# Nanobody design against an Actinomycetes lipocalin-like protein

Target, a lipocalin-like protein from Actinomycetes: MAEEHPPAAQAAEDPLLNAAPSPAPLVGTWAATGEVLGEDGGVVGAVTGTDAYRWLGPTVVHEVDVVVGGRRTQALEVVEPYDAARGAFPTRAYDDAGGVDVSTAAVDADGVWTFRARGARATLEVAPDGATMRALWVRETPAGDVPWMRLRWTRTG

Starting nanobody, numbered sequentially along the chain: QVQLVESGGGLVQPGGSLRLSCAASGFTFSNSAMYWVRQPPGKGLEWVSGISRDGTTKIYADSVEGRFTIIRDNDKKMVYLQMTSLKTEDTAVYYCAKGIWLFGAIFYIYEGQGTQVTVSS

Computed backbone of the complex, before any changes:
């Protein structure tokens, strides 16, 4: 028989019993649409395609198949388990041109995700009903952030 | 710091050929996919071609497929764009670029001045 623990009397007030950071809201399949932005802020291309997130044990595997500005992009991104010391999920991506990139993903108390690489970041918000999400990519420069792509997703599974 | 230096542009007649070169430094070249992008006069940047880190996968925009060939030499840290059957619409400043994957997208880093290609009678 498995050993059981009764709940602590103060569980509702303990901040460690609040929801831990989790990639669960991303899990599923999504239809993507969006825009590529030029240096002047105008739309210079379209984005369409699919994104799928699935569990592999404690890891999330993110499969990308989108067309960005007329270029099909296929990739596999691994979101590793949360690293409390770093305050983030380590990520590693393998793209269709054989590139490998390491970055991080973090999520704040409001559920806003930040994916970060050298010189760039993307922010992602999942709607409260879990049916849609949206993201903005920026290049980080000394003069400020320069947006270069934005996407919206609708859950398909 | 990433450094990319393009060369080999010039004036050619329609139907002509040209080979662009890109010397790369400041990053692990053999672990990076490399790209060519171009900026036609008065227009924004458009993607032209990409090549995988080991050179085995090559991808092209529809407008150049069959006419342009991307090549890399990892020992020399060089990327090339062999252009043939050039058309006036190929006139542009050409840049080579390193890509960075960030959550569903490739962000192109291009640091050089580019190299001008002009296709004109």

All structures and binding outcomes here were computed predictions, not laboratory measurements.

## CDR1 and the middle of CDR3

Under A33V and W101F, the binder's predicted affinity moved upward. In CDR1, A33 had only grazed target A97 and G99, whereas valine packed against A97. In CDR3, F101 kept tryptophan's backbone hydrogen bond to target D101 and its packing on A75, A93 and D101, while trading V64 and T73 for E77. Either change could have been responsible, and both entered the template, the best design so far.

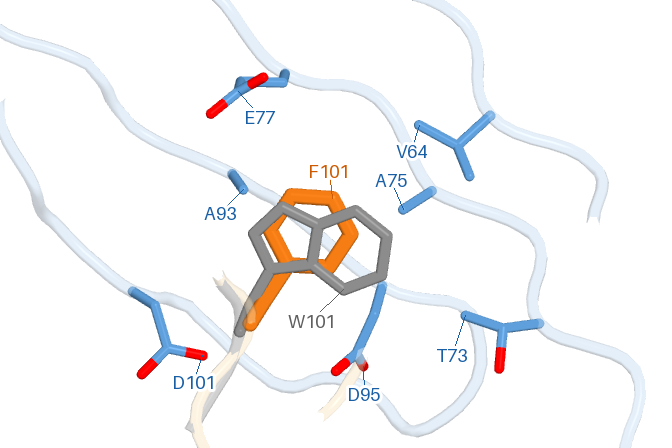
W101F beside target V64, A75, E77, A93 and D101, with the old side chain gray, the new one orange and target residues blue. In every panel, a dashed line is a polar contact in that particular model; a bond that most other predictions lack is treated as absent in the text.

Incorporating L102R and F103W was predicted to reduce affinity sharply. Binder L102 had rested on target F115, R116, A120 and R121, and binder F103 among target H62, F115, L124, W137 and W153. The variant could not be placed reliably, so charge repulsion from those arginines and crowding by the larger ring were only possible explanations. Neither change was kept.

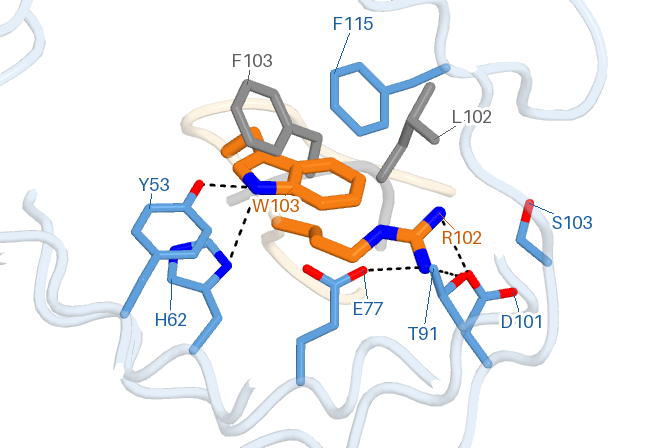
L102R and F103W with target Y53, H62, E77 and F115.

## The target's D96 to V102 stretch

All told, the R53S and I100Q variant bound more strongly in the model and became the template. In CDR2, serine kept arginine's hydrogen bond to the target G98 backbone and added a backbone-to-backbone bond with A97. Binder Q100 packed on target D101 and A117, which isoleucine had only brushed, and hydrogen-bonded to the V102 backbone, something a hydrocarbon side chain cannot do. Binder N31 and S52 also engaged target V100 and A97, respectively, suggesting a closer fit along the whole stretch.

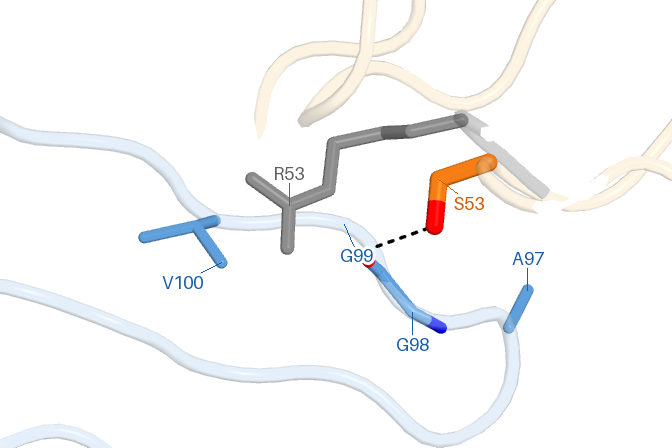
R53S beside target A97, G98, G99 and V100.

With N31Q and T57I, computed affinity rose, and both changes were carried forward. Binder Q31 made the same backbone hydrogen bond and packing with target V100 as asparagine had. Binder I57 skimmed target D96, where threonine had made no lasting contact. These small differences did not explain the gain.

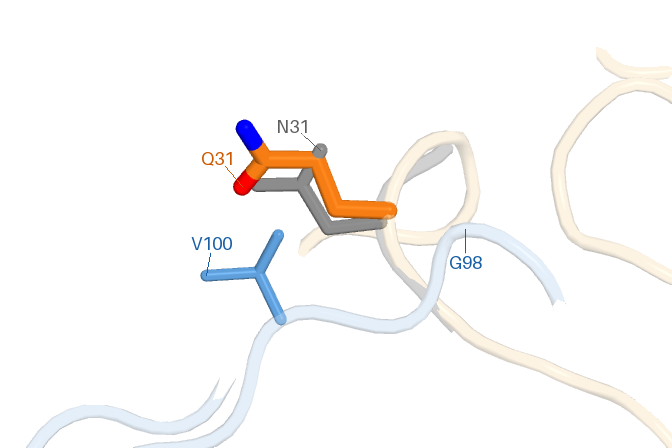
N31Q next to target G98 and V100.

## CDR3 and its flanks

Introducing G104M and Y110Q left predicted affinity about the same, so the template stood. Where glycine had scarcely reached the target, methionine packed on its D51, V64, V66, W137, L151 and W153. However, binder L102 lost target W137, binder F103 lost target A122, and position 110 gave up a faint contact with target R139. Gains and losses may have cancelled.

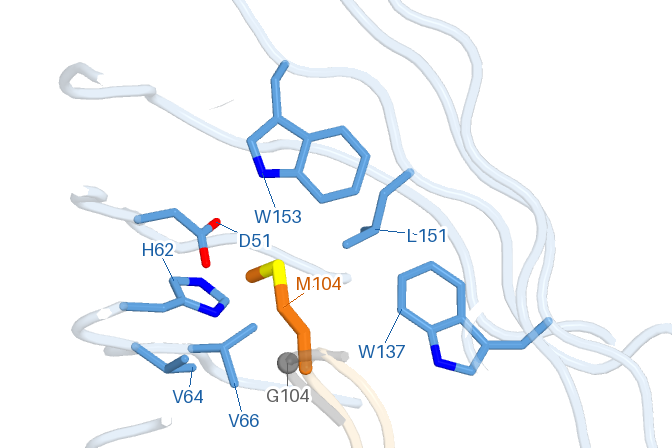
G104M among target D51, V64, V66, W137, L151 and W153.

The G99A and F107E variant was predicted to bind far more weakly and was dropped. Binder G99 had lain lightly against target D101, while F107 packed on target A120 and W148. No dependable pose emerged for the variant. A carboxylate may have suited that nonpolar patch poorly, or replacing glycine may have restricted the loop's shape.

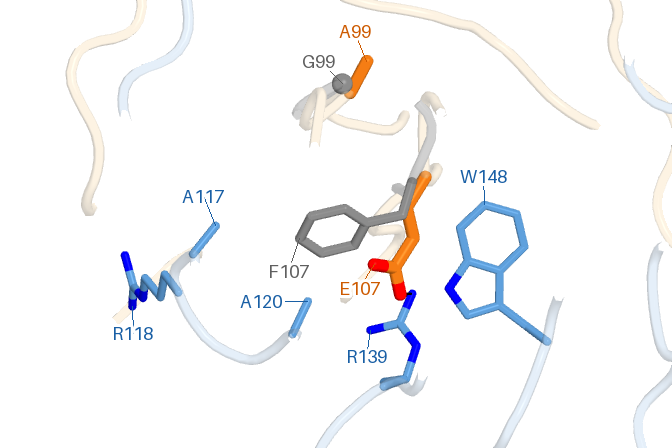
F107E and G99A with target A117, R118, A120, R139 and W148.

## CDR2 alongside CDR3

Under S53V and Q100I, modelled affinity fell steeply, leaving the template in place. Binder V53 retained the backbone bond with target A97 but lost the hydrogen bond to G98. Binder I100 still packed on target A117 but lost D101 and the bond to V102. Both changes removed polar groups that had paired with target backbone, a likely reason for the fall.

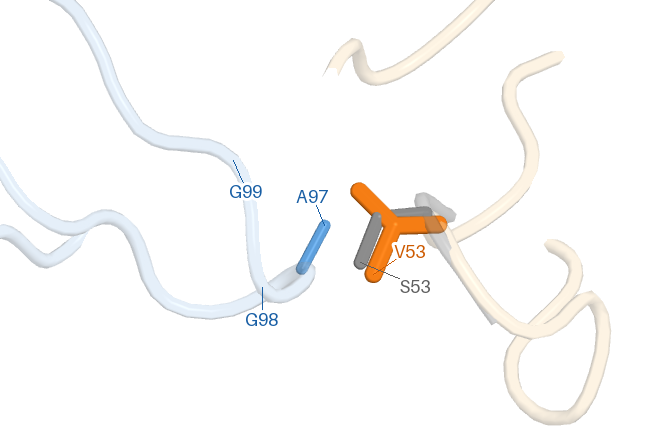
S53V against target A97, G98 and G99.

Incorporating S53H and F107L reduced predicted affinity, and neither was kept. Histidine still packed on target G98 but made neither of serine's hydrogen bonds, perhaps being too bulky to sit as close. Leucine held on to target W148 but lost A120, which the phenylalanine ring had also covered.

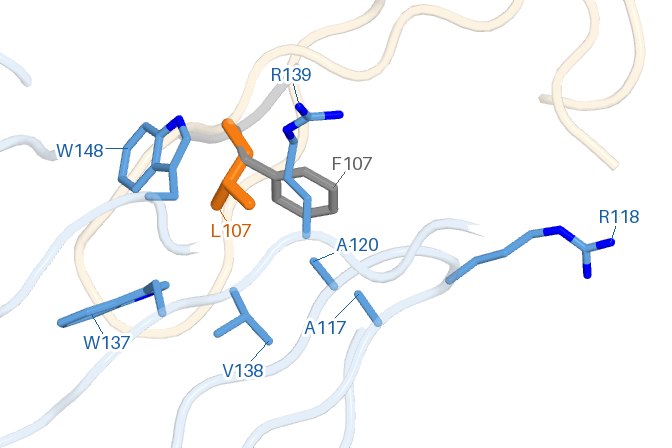
F107L near target A120, W137, R139 and W148.

## Around target F115 and W137

Overall, the Q31F and F103I variant bound much more weakly in the model and was set aside. Binder F31 preserved the contacts with target V100. Binder I103 kept target F115, A122 and W137 but lost H62, L124 and W153, suggesting that it underfilled an aromatic pocket. Binder W47 and Y108 also lost their respective contacts with target R71 and R139.

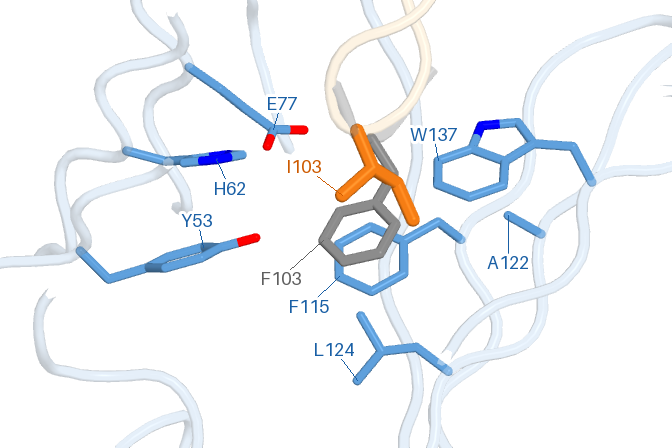
F103I amid target H62, F115, A122, L124 and W137.

With L102W and F107Y, predicted affinity moved far downward, and the template stayed. Tryptophan packed on target T114, F115 and A122, giving up leucine's other packing and its backbone hydrogen bond to W137. Tyrosine kept target W148 and swapped A120 for A117. Binder Q1, W47 and Q100 also lost interactions, as though the added bulk had shifted the nanobody.

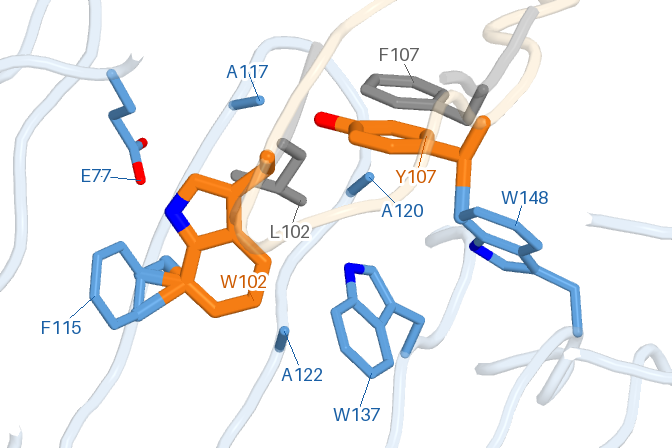
L102W and F107Y with target F115, A117, A120, A122, W137 and W148.

Introducing Q31L and A105Y was predicted to cut affinity heavily, so neither went forward. Binder A105 had packed on target W137, W148 and M149. Tyrosine lost W148 but reached target V64, V66, V68 and L151 and hydrogen-bonded to D51. Meanwhile, binder L31 lost target V100, and binder Q1 lost its bond to target R118. The wider local footprint apparently could not make up for losses elsewhere.

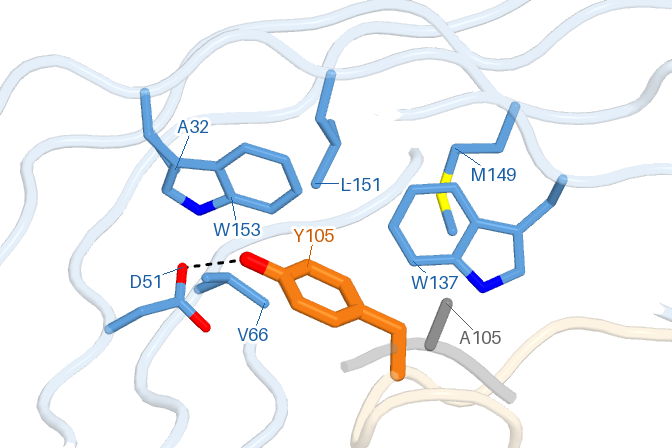
A105Y beside target D51, V66, W137, M149 and L151.

Taken together, G104L and Y108D gave much weaker computed binding and were discarded. Leucine covered target V64, V66, W137, L151 and W153, much as methionine had, and binder D108 retained the backbone bond to target R139. Binder I106 gained target D95, but binder W47, F101 and L102 lost target R71, V64 and W137, respectively. Leucine's branching or aspartate's charge might have disturbed the loop, but the trial could not separate them.

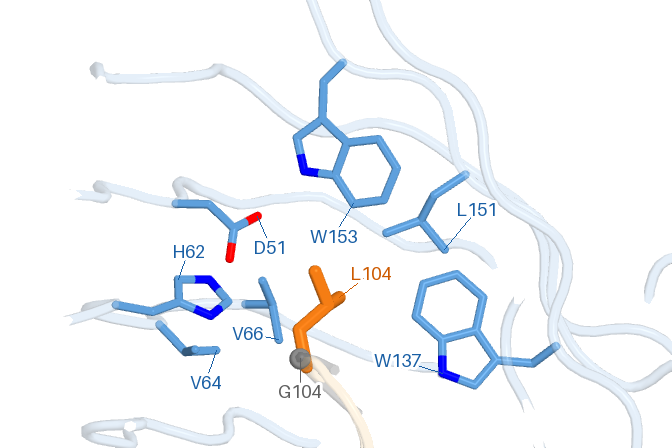
G104L among target V64, V66, W137, L151 and W153.

## The strands bearing target D101 and F115

Under Q31E and Q100A, the binder's expected affinity declined, and the template was retained. Binder E31 no longer held target V100. Alanine only brushed target D101, losing glutamine's packing on A117 and its bond to V102. Although unchanged, binder S52 lost its packing and S53 its hydrogen bonds, which suggested that the loops supported one another along this edge.

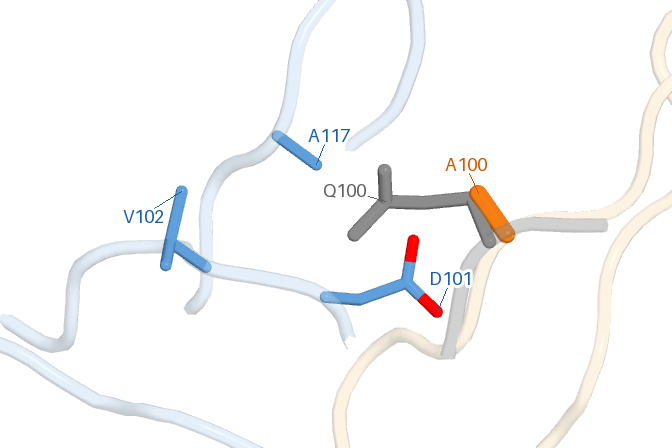
Q100A with target D101, V102 and A117.

Incorporating S52G and L102V did not appreciably alter predicted affinity, and the pair was not adopted. Glycine loosened serine's contact with target A97. Valine gave up packing on target R116, A120 and W137 but kept F115, R121 and the backbone bond to W137. A smaller aliphatic residue therefore seemed sufficient at binder position 102.

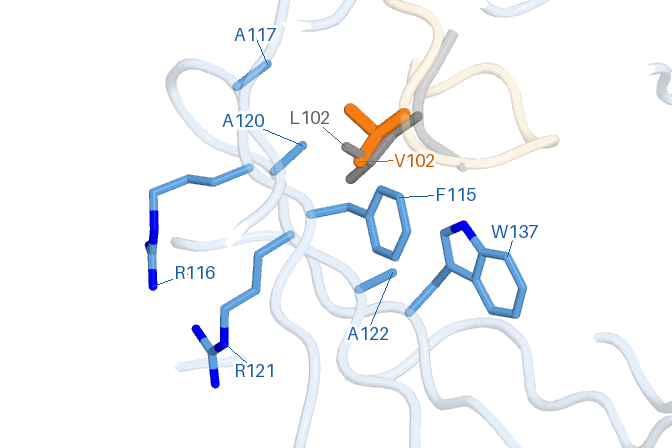
L102V against target F115, R116, A120, R121 and W137.

All told, the F101R and Y110N variant bound about as well as the template in the model and did not replace it. Arginine kept the contacts with target A75, A93 and D101, exchanging V64 and E77 for a hydrogen bond to T73 and a salt bridge with D95. Binder N110, like tyrosine, only grazed target R139. The new polar contacts may have offset lost packing, including that of binder W47 on target R71 and binder L102 on target W137.

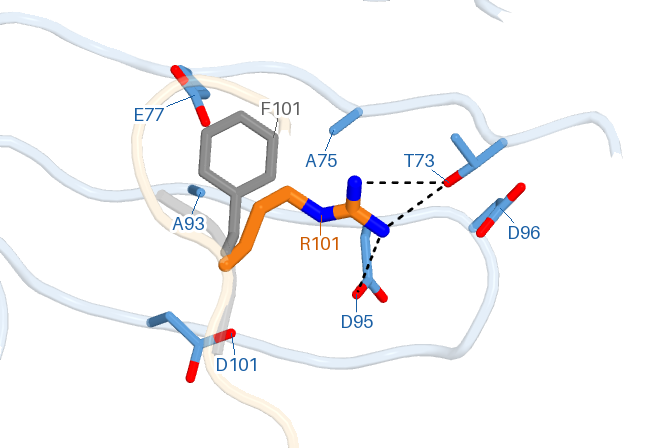
F101R near target T73, A75, E77, A93, D95 and D101.

Under Q100R and Y110Q, predicted affinity dropped sharply, and neither change was kept. Arginine reproduced glutamine's contacts with target D101, V102 and A117, yet binder Q31 let go of target V100 and binder Q1 of target R118. Binder Q110 lost the faint touch on target R139. Because Y110Q had been tolerated alongside G104M, arginine's size or charge was the likelier cause, though it was never tested alone.

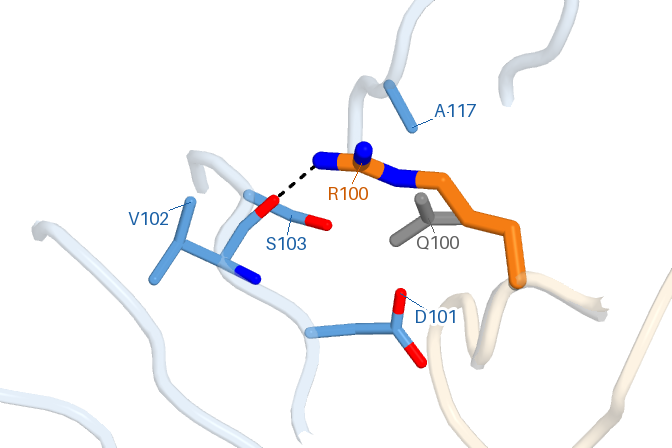
Q100R beside target D101, V102, S103 and A117.

## The whole interface

The best design came from the fourth trial and carried N31Q, A33V, R53S, T57I, I100Q and W101F. It was predicted to bind far better than the starting nanobody, with moderate confidence in the modelled interface.

Final sequence: QVQLVESGGGLVQPGGSLRLSCAASGFTFSQSVMYWVRQPPGKGLEWVSGISSDGTIKIYADSVEGRFTIIRDNDKKMVYLQMTSLKTEDTAVYYCAKGQFLFGAIFYIYEGQGTQVTVSS

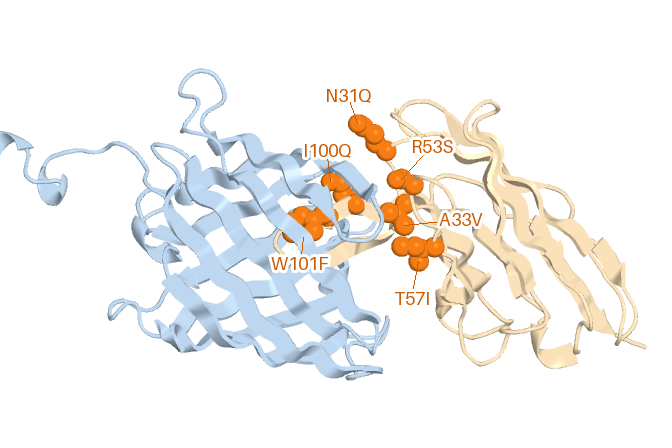
The final complex, with the target pale blue, the binder pale orange and side chains that differ from the start as orange spheres.

The predictions favored a binder that hydrogen-bonded to the target backbone from A97 to V102. That meant glutamine at binder position 31, a small polar serine at 53 and a neutral glutamine at 100, supported by V33 against target A97.

They also favored closely fitted hydrophobic side chains in CDR3: leucine or valine at 102 against target F115, phenylalanine at 103 in the pocket lined by target H62, L124, W137 and W153, and binder A105 and F107 against target W148. Binder position 101 accepted phenylalanine or arginine, and 52 and 110 appeared tolerant.

Since changes came in pairs, the things to avoid remained inferences: arginine or tryptophan at binder position 102, a smaller or larger residue at 103, tyrosine at 105, replacement of F107, and anything that broke the hydrogen bonds made by 31, 53 and 100. Extra packing from 104 or 105 brought no predicted benefit in these trials, where it always came with losses elsewhere.